The target was a heavy-metal-associated domain-containing protein from Salinibacter: MSQDASGESTTPASFQQVVLRVEGMTCAACPKTVRTSLEGVEGVYSAKATFKPPEAVVRFDPDKVSVEDLTTATKNAGFPSQPKNSS

The starting antibody Fv, numbered sequentially along each chain, was: VH: EVQLQESGPSLVKPSQTLSLTCSVTGDSVRKKGASWIRKFPGNKLEYMGYITSKLKTYYHPSLKSRISITRDTSKNQHYLQLSSVTTEDTATYYCANSNLRYWGEGTLVTVSA VL: DIVLTQSPATLSVTPGDSVSLSCRASQSIGDALHWYQQKSHESPRLLIKYTDDLESGIPSRFSGSGSGTDFTLSINSVETEDFGMYFCQQIERKPETFGGGTKLEIK

Co-folded model of the target and the binder:
């Protein structure tokens, strides 16, 4: 999707989606903290976090933020995470 | 609380360069980028472009030859320059944060001879 | 560029009415549509992200639905502070574009 392109029919996508597996979510209020930490990152359009499963779904502009920026934000909030599709 | 405020001339003559400043309080332009949007008479909105905290820029293709978005971290400001203006550039200009959650108040710029 | 067509251009209602505003995209944008409100003499305010994700601090009387090319912003029981302009924005592809707006006005 993010391949370099020219011409009218090959415009770049404005966002990507990643699912993060989030560690340390042991409370009902933890998803709100995770969501807030992700929403504070430049270039994040939306974040949703759940307790069951302990995941966050993030939509972000890859021009502005990397997946590493997202996992750093959750780690700094006390909730280390990694991309779910990293296998 | 994040606040953005546009400033600059309200009247610019055709062929001149429009220069606007976005002053940011409650956040750091070193860590956060900004976007520029304008609203034409008749309520048409145009996303003009952005600059990221890592100095990556994006410009609307129709403006790419005449637009520049920059920042000054010591003043905590972003800047818009639009060269070779015409009356078609008359609009209210807004700066906003990267995800358009926080917008400045907007400043009307009229291009007239 | 992806063109967004909003209808109606103007919608006149009495406070307490429930209304729906339409945004139609010239090609599929999945769910990548945001909604903004702009009241008189104010800057735009983000209401809804990605079709139906209500922004923090926005009243629950606002909701969104749709997918692909057809999207709807619904306001249940319009309040006097809701009058103003409403814009949709697609963020599926750059350049990100806005609709022409719907003016919600008091009847």
């Amino acid at each position: 999707m993010s391949q370099d392109a020219s011409g009218e029919s090959t415009t770049p996508a404005s966002f990507q989606q990643v699912v993060l597996r989030v560690e340390g979510m042991t409370c009902a209020a933890c998803p709100k903290t995770v969501r807030t930490s992700l929403e504070g990152v430049e270039g994040v359009y939306s974040a949703k976090a759940t307790f069951k499963p302990p995941e966050a779904v993030v939509r972000f502009d890859p021009d502005k933020v990397s997946v590493e920026d997202l996992t750093t934000a959750t780690k700094n909030a006390g909730f280390p995470s990694q991309p779910k599709n990293s296998s | 609380e994040v606040q953005l405020q546009e400033s600059g001339p309200s009247l610019v003559k055709p062929s001149q360069t429009l220069s606007l400043t976005c002053s940011v309080t409650g956040d750091s332009v070193r860590k956060k980028g900004a976007s520029w949007i304008r609203k034409f008479p008749g309520n048409k909105l145009e996303y003009m472009g952005y600059i990221t905290s890592k100095l990556k820029t994006y410009y609307h293709p129709s403006l790419k030859s005449r637009i520049s978005i920059t920042r000054d971290t010591s003043k905590n400001q972003h800047y818009l320059q639009l060269s070779s203006v015409t009356t078609e550039d008359t609009a209210t200009y807004y700066c906003a944060n990267s995800n358009l959650r926080y917008w400045g108040e907007g400043t009307l710029v009229t291009v007239s001879a | 560029d992806i063109v967004l067509t909003q209808s109606p251009a103007t919608l006149s209602v009495t406070p307490g009415d429930s209304v729906s505003l339409s945004c139609r995209a010239s090609q599929s944008i999945g769910d990548a549509l945001h909604w903004y409100q702009q009241k008189s003499h104010e800057s735009p305010r983000l209401l809804i992200k990605y079709t139906d994700d209500l922004e923090s601090g926005i009243p629950s009387r606002f909701s969104g639905s749709g997918s692909g090319t057809d999207f709807t912003l619904s306001i249940n029981s319009v309040e006097t502070e809701d009058f103003g302009m409403y814009f949709c924005q697609q963020i599926e592809r750059k350049p990100e574009t806005f609709g022409g707006g719907t003016k919600l006005e008091i009847k």

All structures and effects described here came from computation, and none was measured in an experiment.

The first step made heavy-chain K54→R and K56→R, and predicted affinity stayed about the same. At position 54, arginine kept the lysine's salt bridge to target D69. At 56, lysine had packed against target D63 and paired with its charge, whereas arginine only grazed D63 and M1. The starting design was retained.

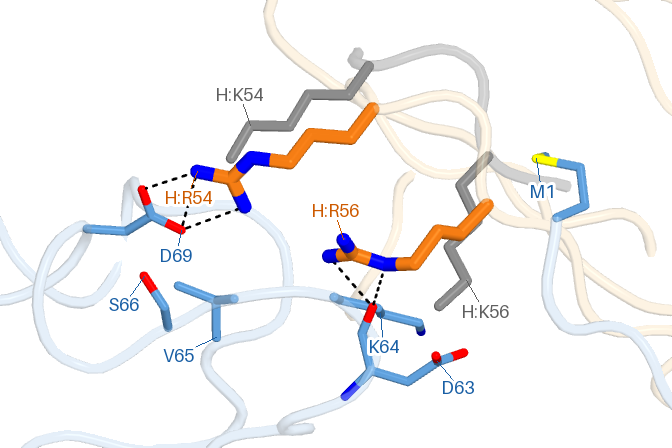
Heavy-chain K54→R and K56→R near target M1, D63, K64 and D69, with old side chains gray, new ones orange and target residues blue. The close-ups each come from a single predicted structure, whose polar contacts are dashed; the text follows the consensus of the predictions, so the two can differ.

Heavy-chain K56→R was then combined with heavy-chain N99→T, for a predicted gain. This time the arginine kept the packing and salt bridge with target D63 and added a hydrogen bond to its backbone. Asparagine 99 had only brushed target V44, while threonine rested against G43 and Y45, plausibly because its compact, methyl-bearing side chain suited that surface. Both changes were carried forward.

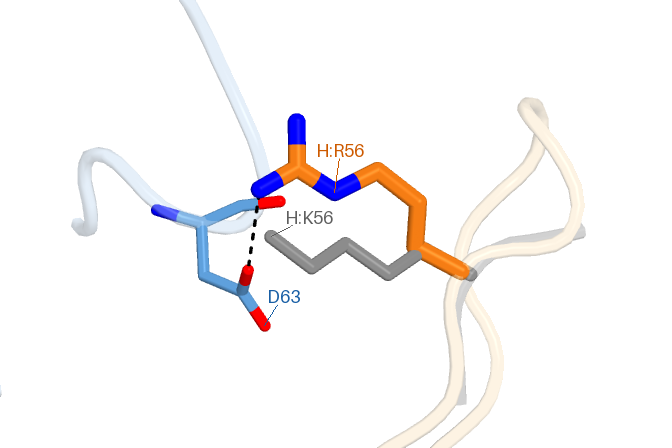
Heavy-chain K56→R beside target D63.

With heavy-chain Y50→H and light-chain I91→Y, the modelled interaction got weaker. Histidine still lay against target K64 but lost the tyrosine's hydrogen bond and packing with D63, perhaps for lack of reach. The bulkier residue at light-chain 91 still touched target F15 and Y45, but its backbone bond to S14 disappeared, as did the salt bridge from light-chain D31 to target R59. Neither change was kept.

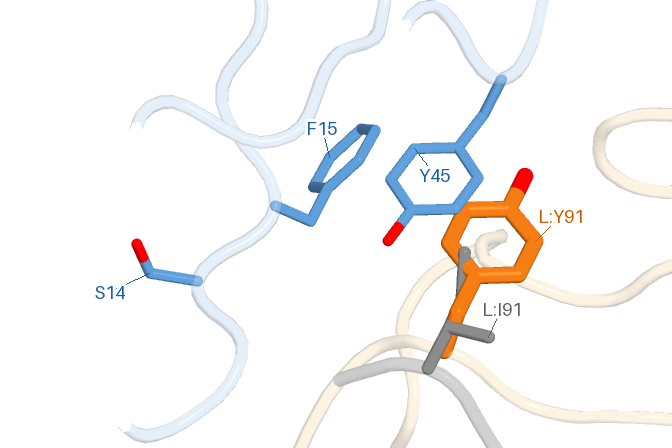
Light-chain I91→Y with target S14, F15 and Y45.

Heavy-chain T52→N with light-chain I91→T brought a large predicted loss and was dropped. Asparagine traded packing against target K64 for a hydrogen bond to the D63 backbone, a bond that heavy-chain R56 lost. At light-chain 91, the smaller, more polar threonine held on to target F15 but gave up Y45 and S14.

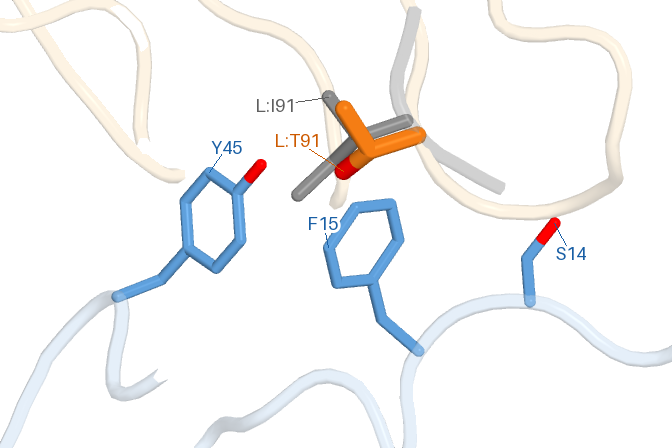
Light-chain I91→T facing target S14, F15 and Y45.

The pairing of heavy-chain Y50→G and light-chain K49→H was expected to reduce affinity sharply, and was set aside. The complex could not be modelled reliably, so its contacts were unknown. Glycine removed the ring and hydroxyl that had engaged target D63 and K64, whereas the lysine had only skimmed target Y45 and S46. That made the tyrosine the likelier cause, though the step did not isolate it.

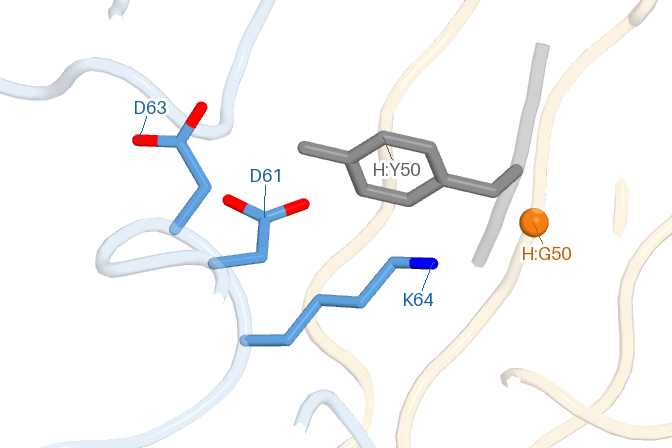
Heavy-chain Y50→G with target D61, D63 and K64.

A variant carrying heavy-chain T52→S and R56→G was predicted to bind far more weakly and went no further. It too lacked a dependable placement on the target. Serine lacked the methyl group of the threonine that had leaned on target K64, and glycine could replace none of the arginine's side-chain interactions with D63.

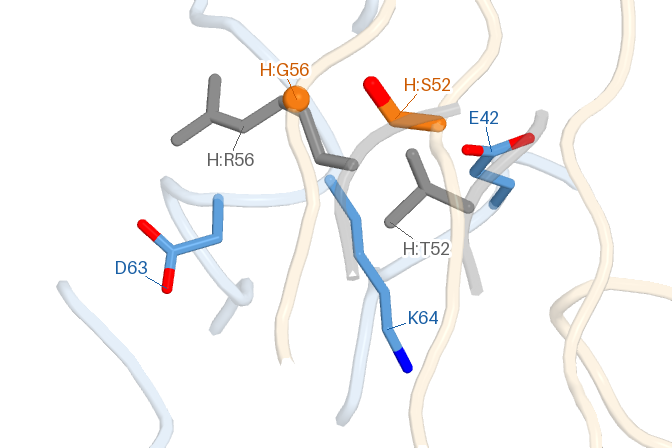
Heavy-chain T52→S and R56→G near target E42, D63 and K64.

For heavy-chain Y58→R with light-chain E92→G, the predicted effect was positive. Tyrosine had scarcely reached target D63, but arginine formed a salt bridge with it and a hydrogen bond to the target S2 backbone. More positive charge beside this aspartate may have helped. Light-chain 92 kept its bond to target S14, which involved only backbone atoms. Elsewhere, light-chain D53 paired with target K48, and heavy-chain Y47 and R101 gained hydrogen bonds to target K64 and the Y45 backbone, respectively. This became the best design so far.

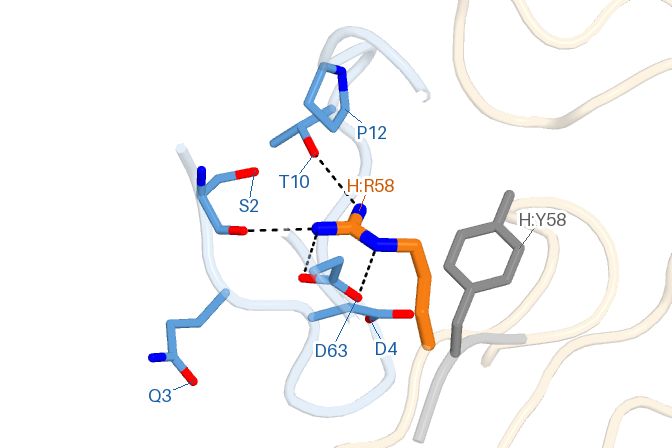
Heavy-chain Y58→R among target S2, Q3, P12 and D63.

The next step restored two starting residues through heavy-chain R58→Y and T99→N, and the modelled interaction became much weaker. Neither held a steady contact, so the salt bridge from position 58 to target D63 vanished along with the packing of position 99 against G43, V44 and Y45. Arginine and threonine therefore stayed, although their separate contributions were unresolved.

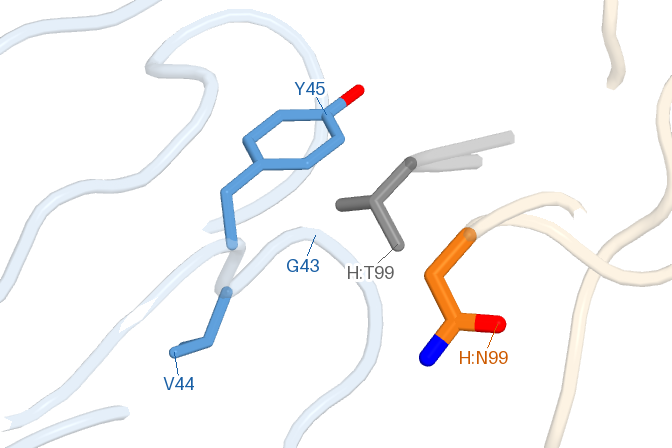
Heavy-chain T99→N alongside target G43, V44 and Y45.

Light-chain D53→N and I91→A had a strongly negative predicted effect and were discarded. Neutral asparagine could not sustain the salt bridge to target K48. Alanine made only glancing contact with target S14 and F15, where isoleucine had packed against both F15 and Y45. A single methyl group was probably too small to cover those aromatic rings.

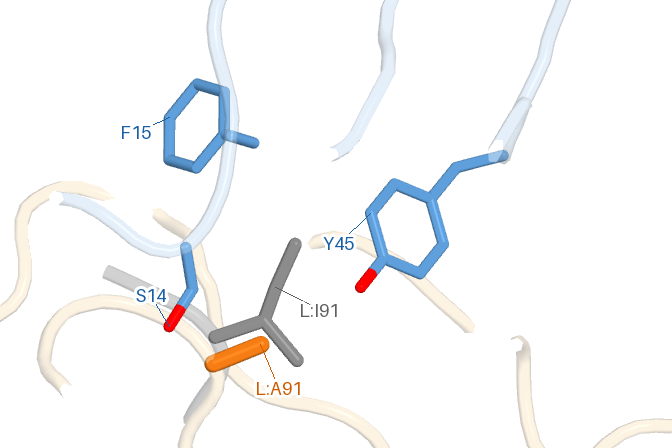
Light-chain I91→A with target S14, F15 and Y45.

Heavy-chain K31→R and I51→Y gave a large predicted loss, leaving the best design so far in place. The old residues had only marginal contact with target E42, and the new ones had no steady partner. Heavy-chain R56 stopped packing against target D63, but the contacts did little to explain a loss of this size.

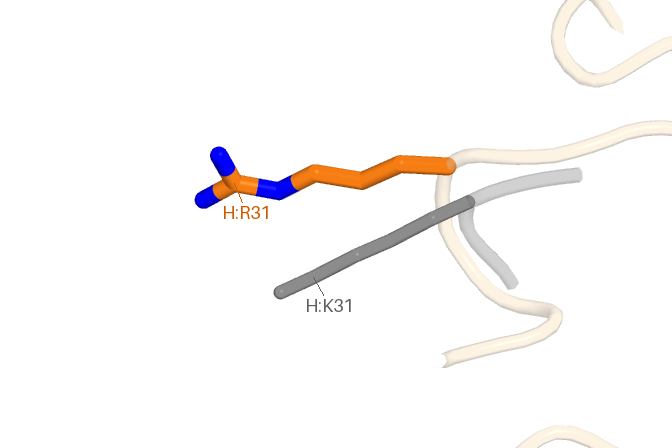
Heavy-chain K31→R, with no target residue near enough to be drawn.

Introducing heavy-chain Y50→R and R56→Y was expected to reduce affinity greatly, and the pair was rejected. No trustworthy arrangement of the complex emerged. The binder still had a tyrosine and an arginine at these positions, only exchanged, which suggested that target D63 and K64 needed the ring and the charge in particular places.

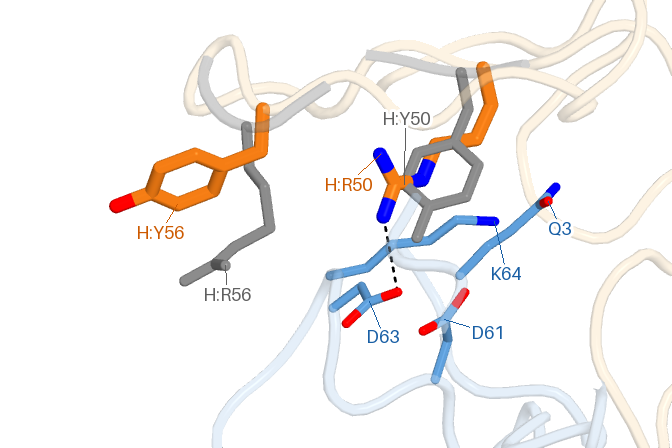
Heavy-chain Y50→R and R56→Y near target Q3, D61, D63 and K64.

After light-chain Y50→L and E96→K, the design was predicted to bind much more weakly. Leucine preserved the tyrosine's packing with target F15, Y45 and R59 but missed S46. Lysine turned a like-charge encounter with target D61 into a salt bridge and hydrogen-bonded to Y45, yet it lost S14 and sat near the positive K64. One repulsion may simply have replaced another. Neither change was adopted.

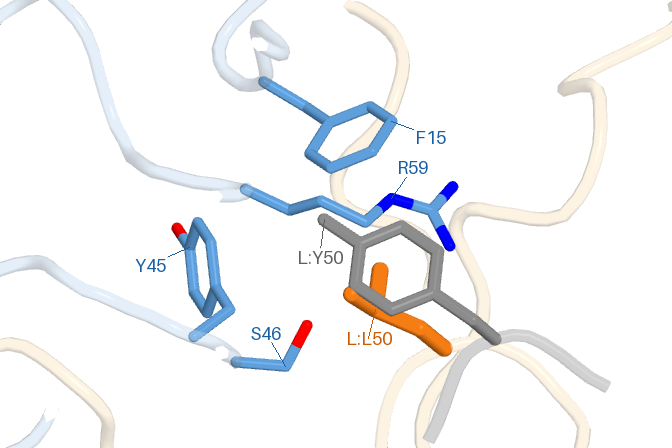
Light-chain Y50→L with target F15, Y45, S46 and R59.

Heavy-chain T52→Y and R56→N weakened the modelled interaction considerably and were not retained. Tyrosine extended the packing at position 52 from target K64 to D63, but the short, neutral asparagine lost all of the arginine's hold on D63. The added aromatic contact apparently could not compensate, or the larger ring carried a cost of its own.

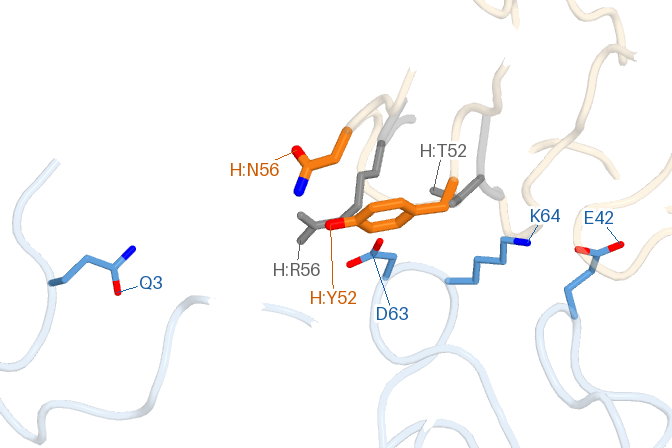
Heavy-chain T52→Y and R56→N beside target Q3, E42, D63 and K64.

A predicted loss followed heavy-chain S98→N with light-chain E96→S. Asparagine exchanged a hydrogen bond to the target G43 backbone for one to E42 and packed against K64. Serine at light-chain 96 removed the negative charge near target D61 but also the contacts with S14. Heavy-chain Y50 lost its grip on target D63 as well. Both changes were left behind.

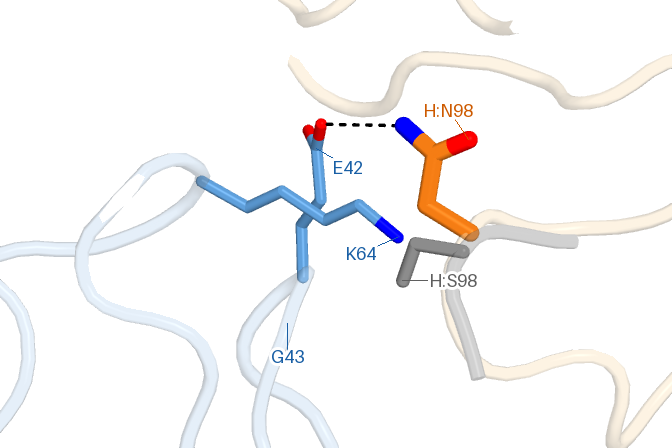
Heavy-chain S98→N with target E42, G43 and K64.

The predicted effect of heavy-chain Y50→V and T99→N was strongly negative, so the pair was dropped. Valine touched target K64 but, being short and without a hydroxyl, no longer engaged D63. Asparagine kept target Y45 while losing G43 and V44. Heavy-chain R58 gained a salt bridge to target D61, but heavy-chain R56 lost its bridge to D63.

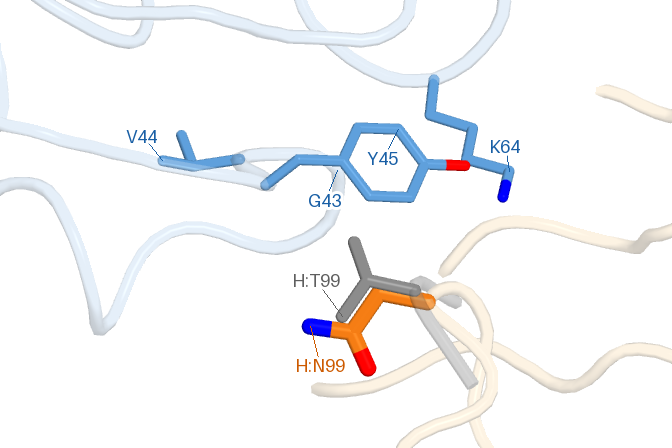
Heavy-chain T99→N near target G43, V44, Y45 and K64.

Heavy-chain Y59→F together with light-chain D31→S was expected to reduce affinity and was not taken forward. Neither aromatic residue at heavy-chain 59 had a steady target contact, whereas serine removed the light-chain salt bridge to target R59. The bridge from light-chain D53 to target K48 also went. Lost charge pairing was the most direct explanation, though an indirect effect of the phenylalanine remained possible.

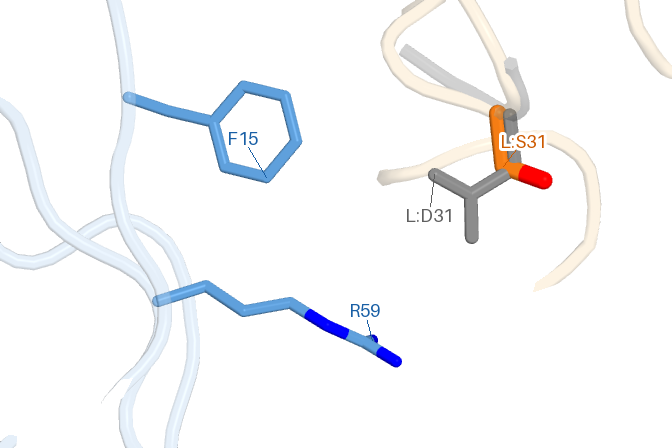
Light-chain D31→S beside target F15 and R59.

With heavy-chain K32→H and light-chain G92→E, the design was predicted to bind more tightly, and both changes were kept. Histidine, like lysine, hydrogen-bonded to the target G40 backbone and lay against E42. The restored glutamate made the same backbone bond to target S14 as glycine had. These unchanged contacts did not explain the gain.

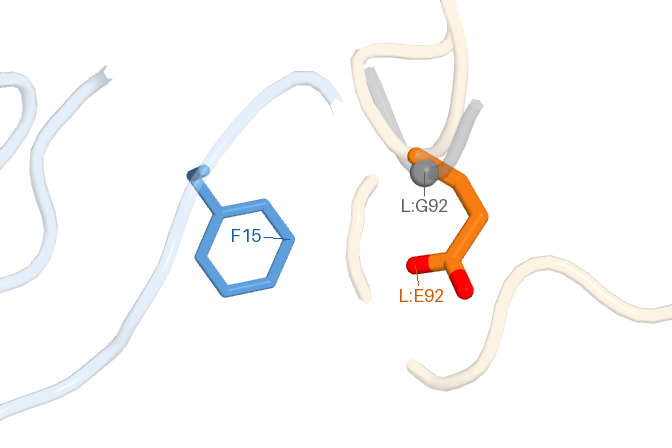
Light-chain G92→E near target F15.

That design was the best overall, with a confidently modelled interface and a large predicted gain over the start. It carried heavy-chain K32→H, K56→R, Y58→R and N99→T, while the light chain had returned to its starting sequence: VH: EVQLQESGPSLVKPSQTLSLTCSVTGDSVRKHGASWIRKFPGNKLEYMGYITSKLRTRYHPSLKSRISITRDTSKNQHYLQLSSVTTEDTATYYCANSTLRYWGEGTLVTVSA VL: DIVLTQSPATLSVTPGDSVSLSCRASQSIGDALHWYQQKSHESPRLLIKYTDDLESGIPSRFSGSGSGTDFTLSINSVETEDFGMYFCQQIERKPETFGGGTKLEIK

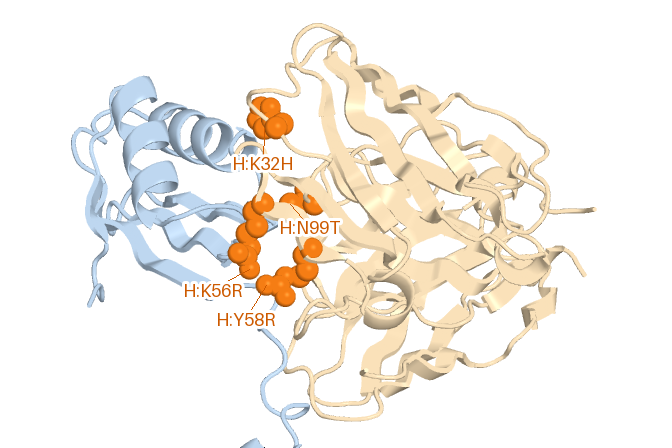
The whole final complex, with the target pale blue, the binder pale orange and side chains that differ from the start as orange spheres.

Taken together, the predictions favored a binder that surrounded target D63 and K64, with arginines at heavy-chain 56 and 58 for charge pairing, tyrosine at heavy-chain 50 for hydrogen bonding and packing, and a compact threonine at heavy-chain 52. Around target F15 and Y45, they favored close packing by light-chain I91 and Y50 and heavy-chain T99. Complementary charges completed the site, with light-chain D31 and D53 facing target R59 and K48, and heavy-chain K54 facing target D69. Hydrogen bonds from heavy-chain H32, G33, S53 and S98 held the target stretch from G40 to G43, while the light-chain backbone at 92 to 94 and light-chain E96 held target S14.

The predictions argued against replacing heavy-chain Y50 or T52, removing the positive charge at heavy-chain 56, shrinking or enlarging light-chain I91, and giving up the acids at light-chain 31, 53 or 96, even though the last sat near target D61. Because every step changed two residues, these preferences were best supported where different pairings agreed, as at heavy-chain 50, 52 and 56 and light-chain 91.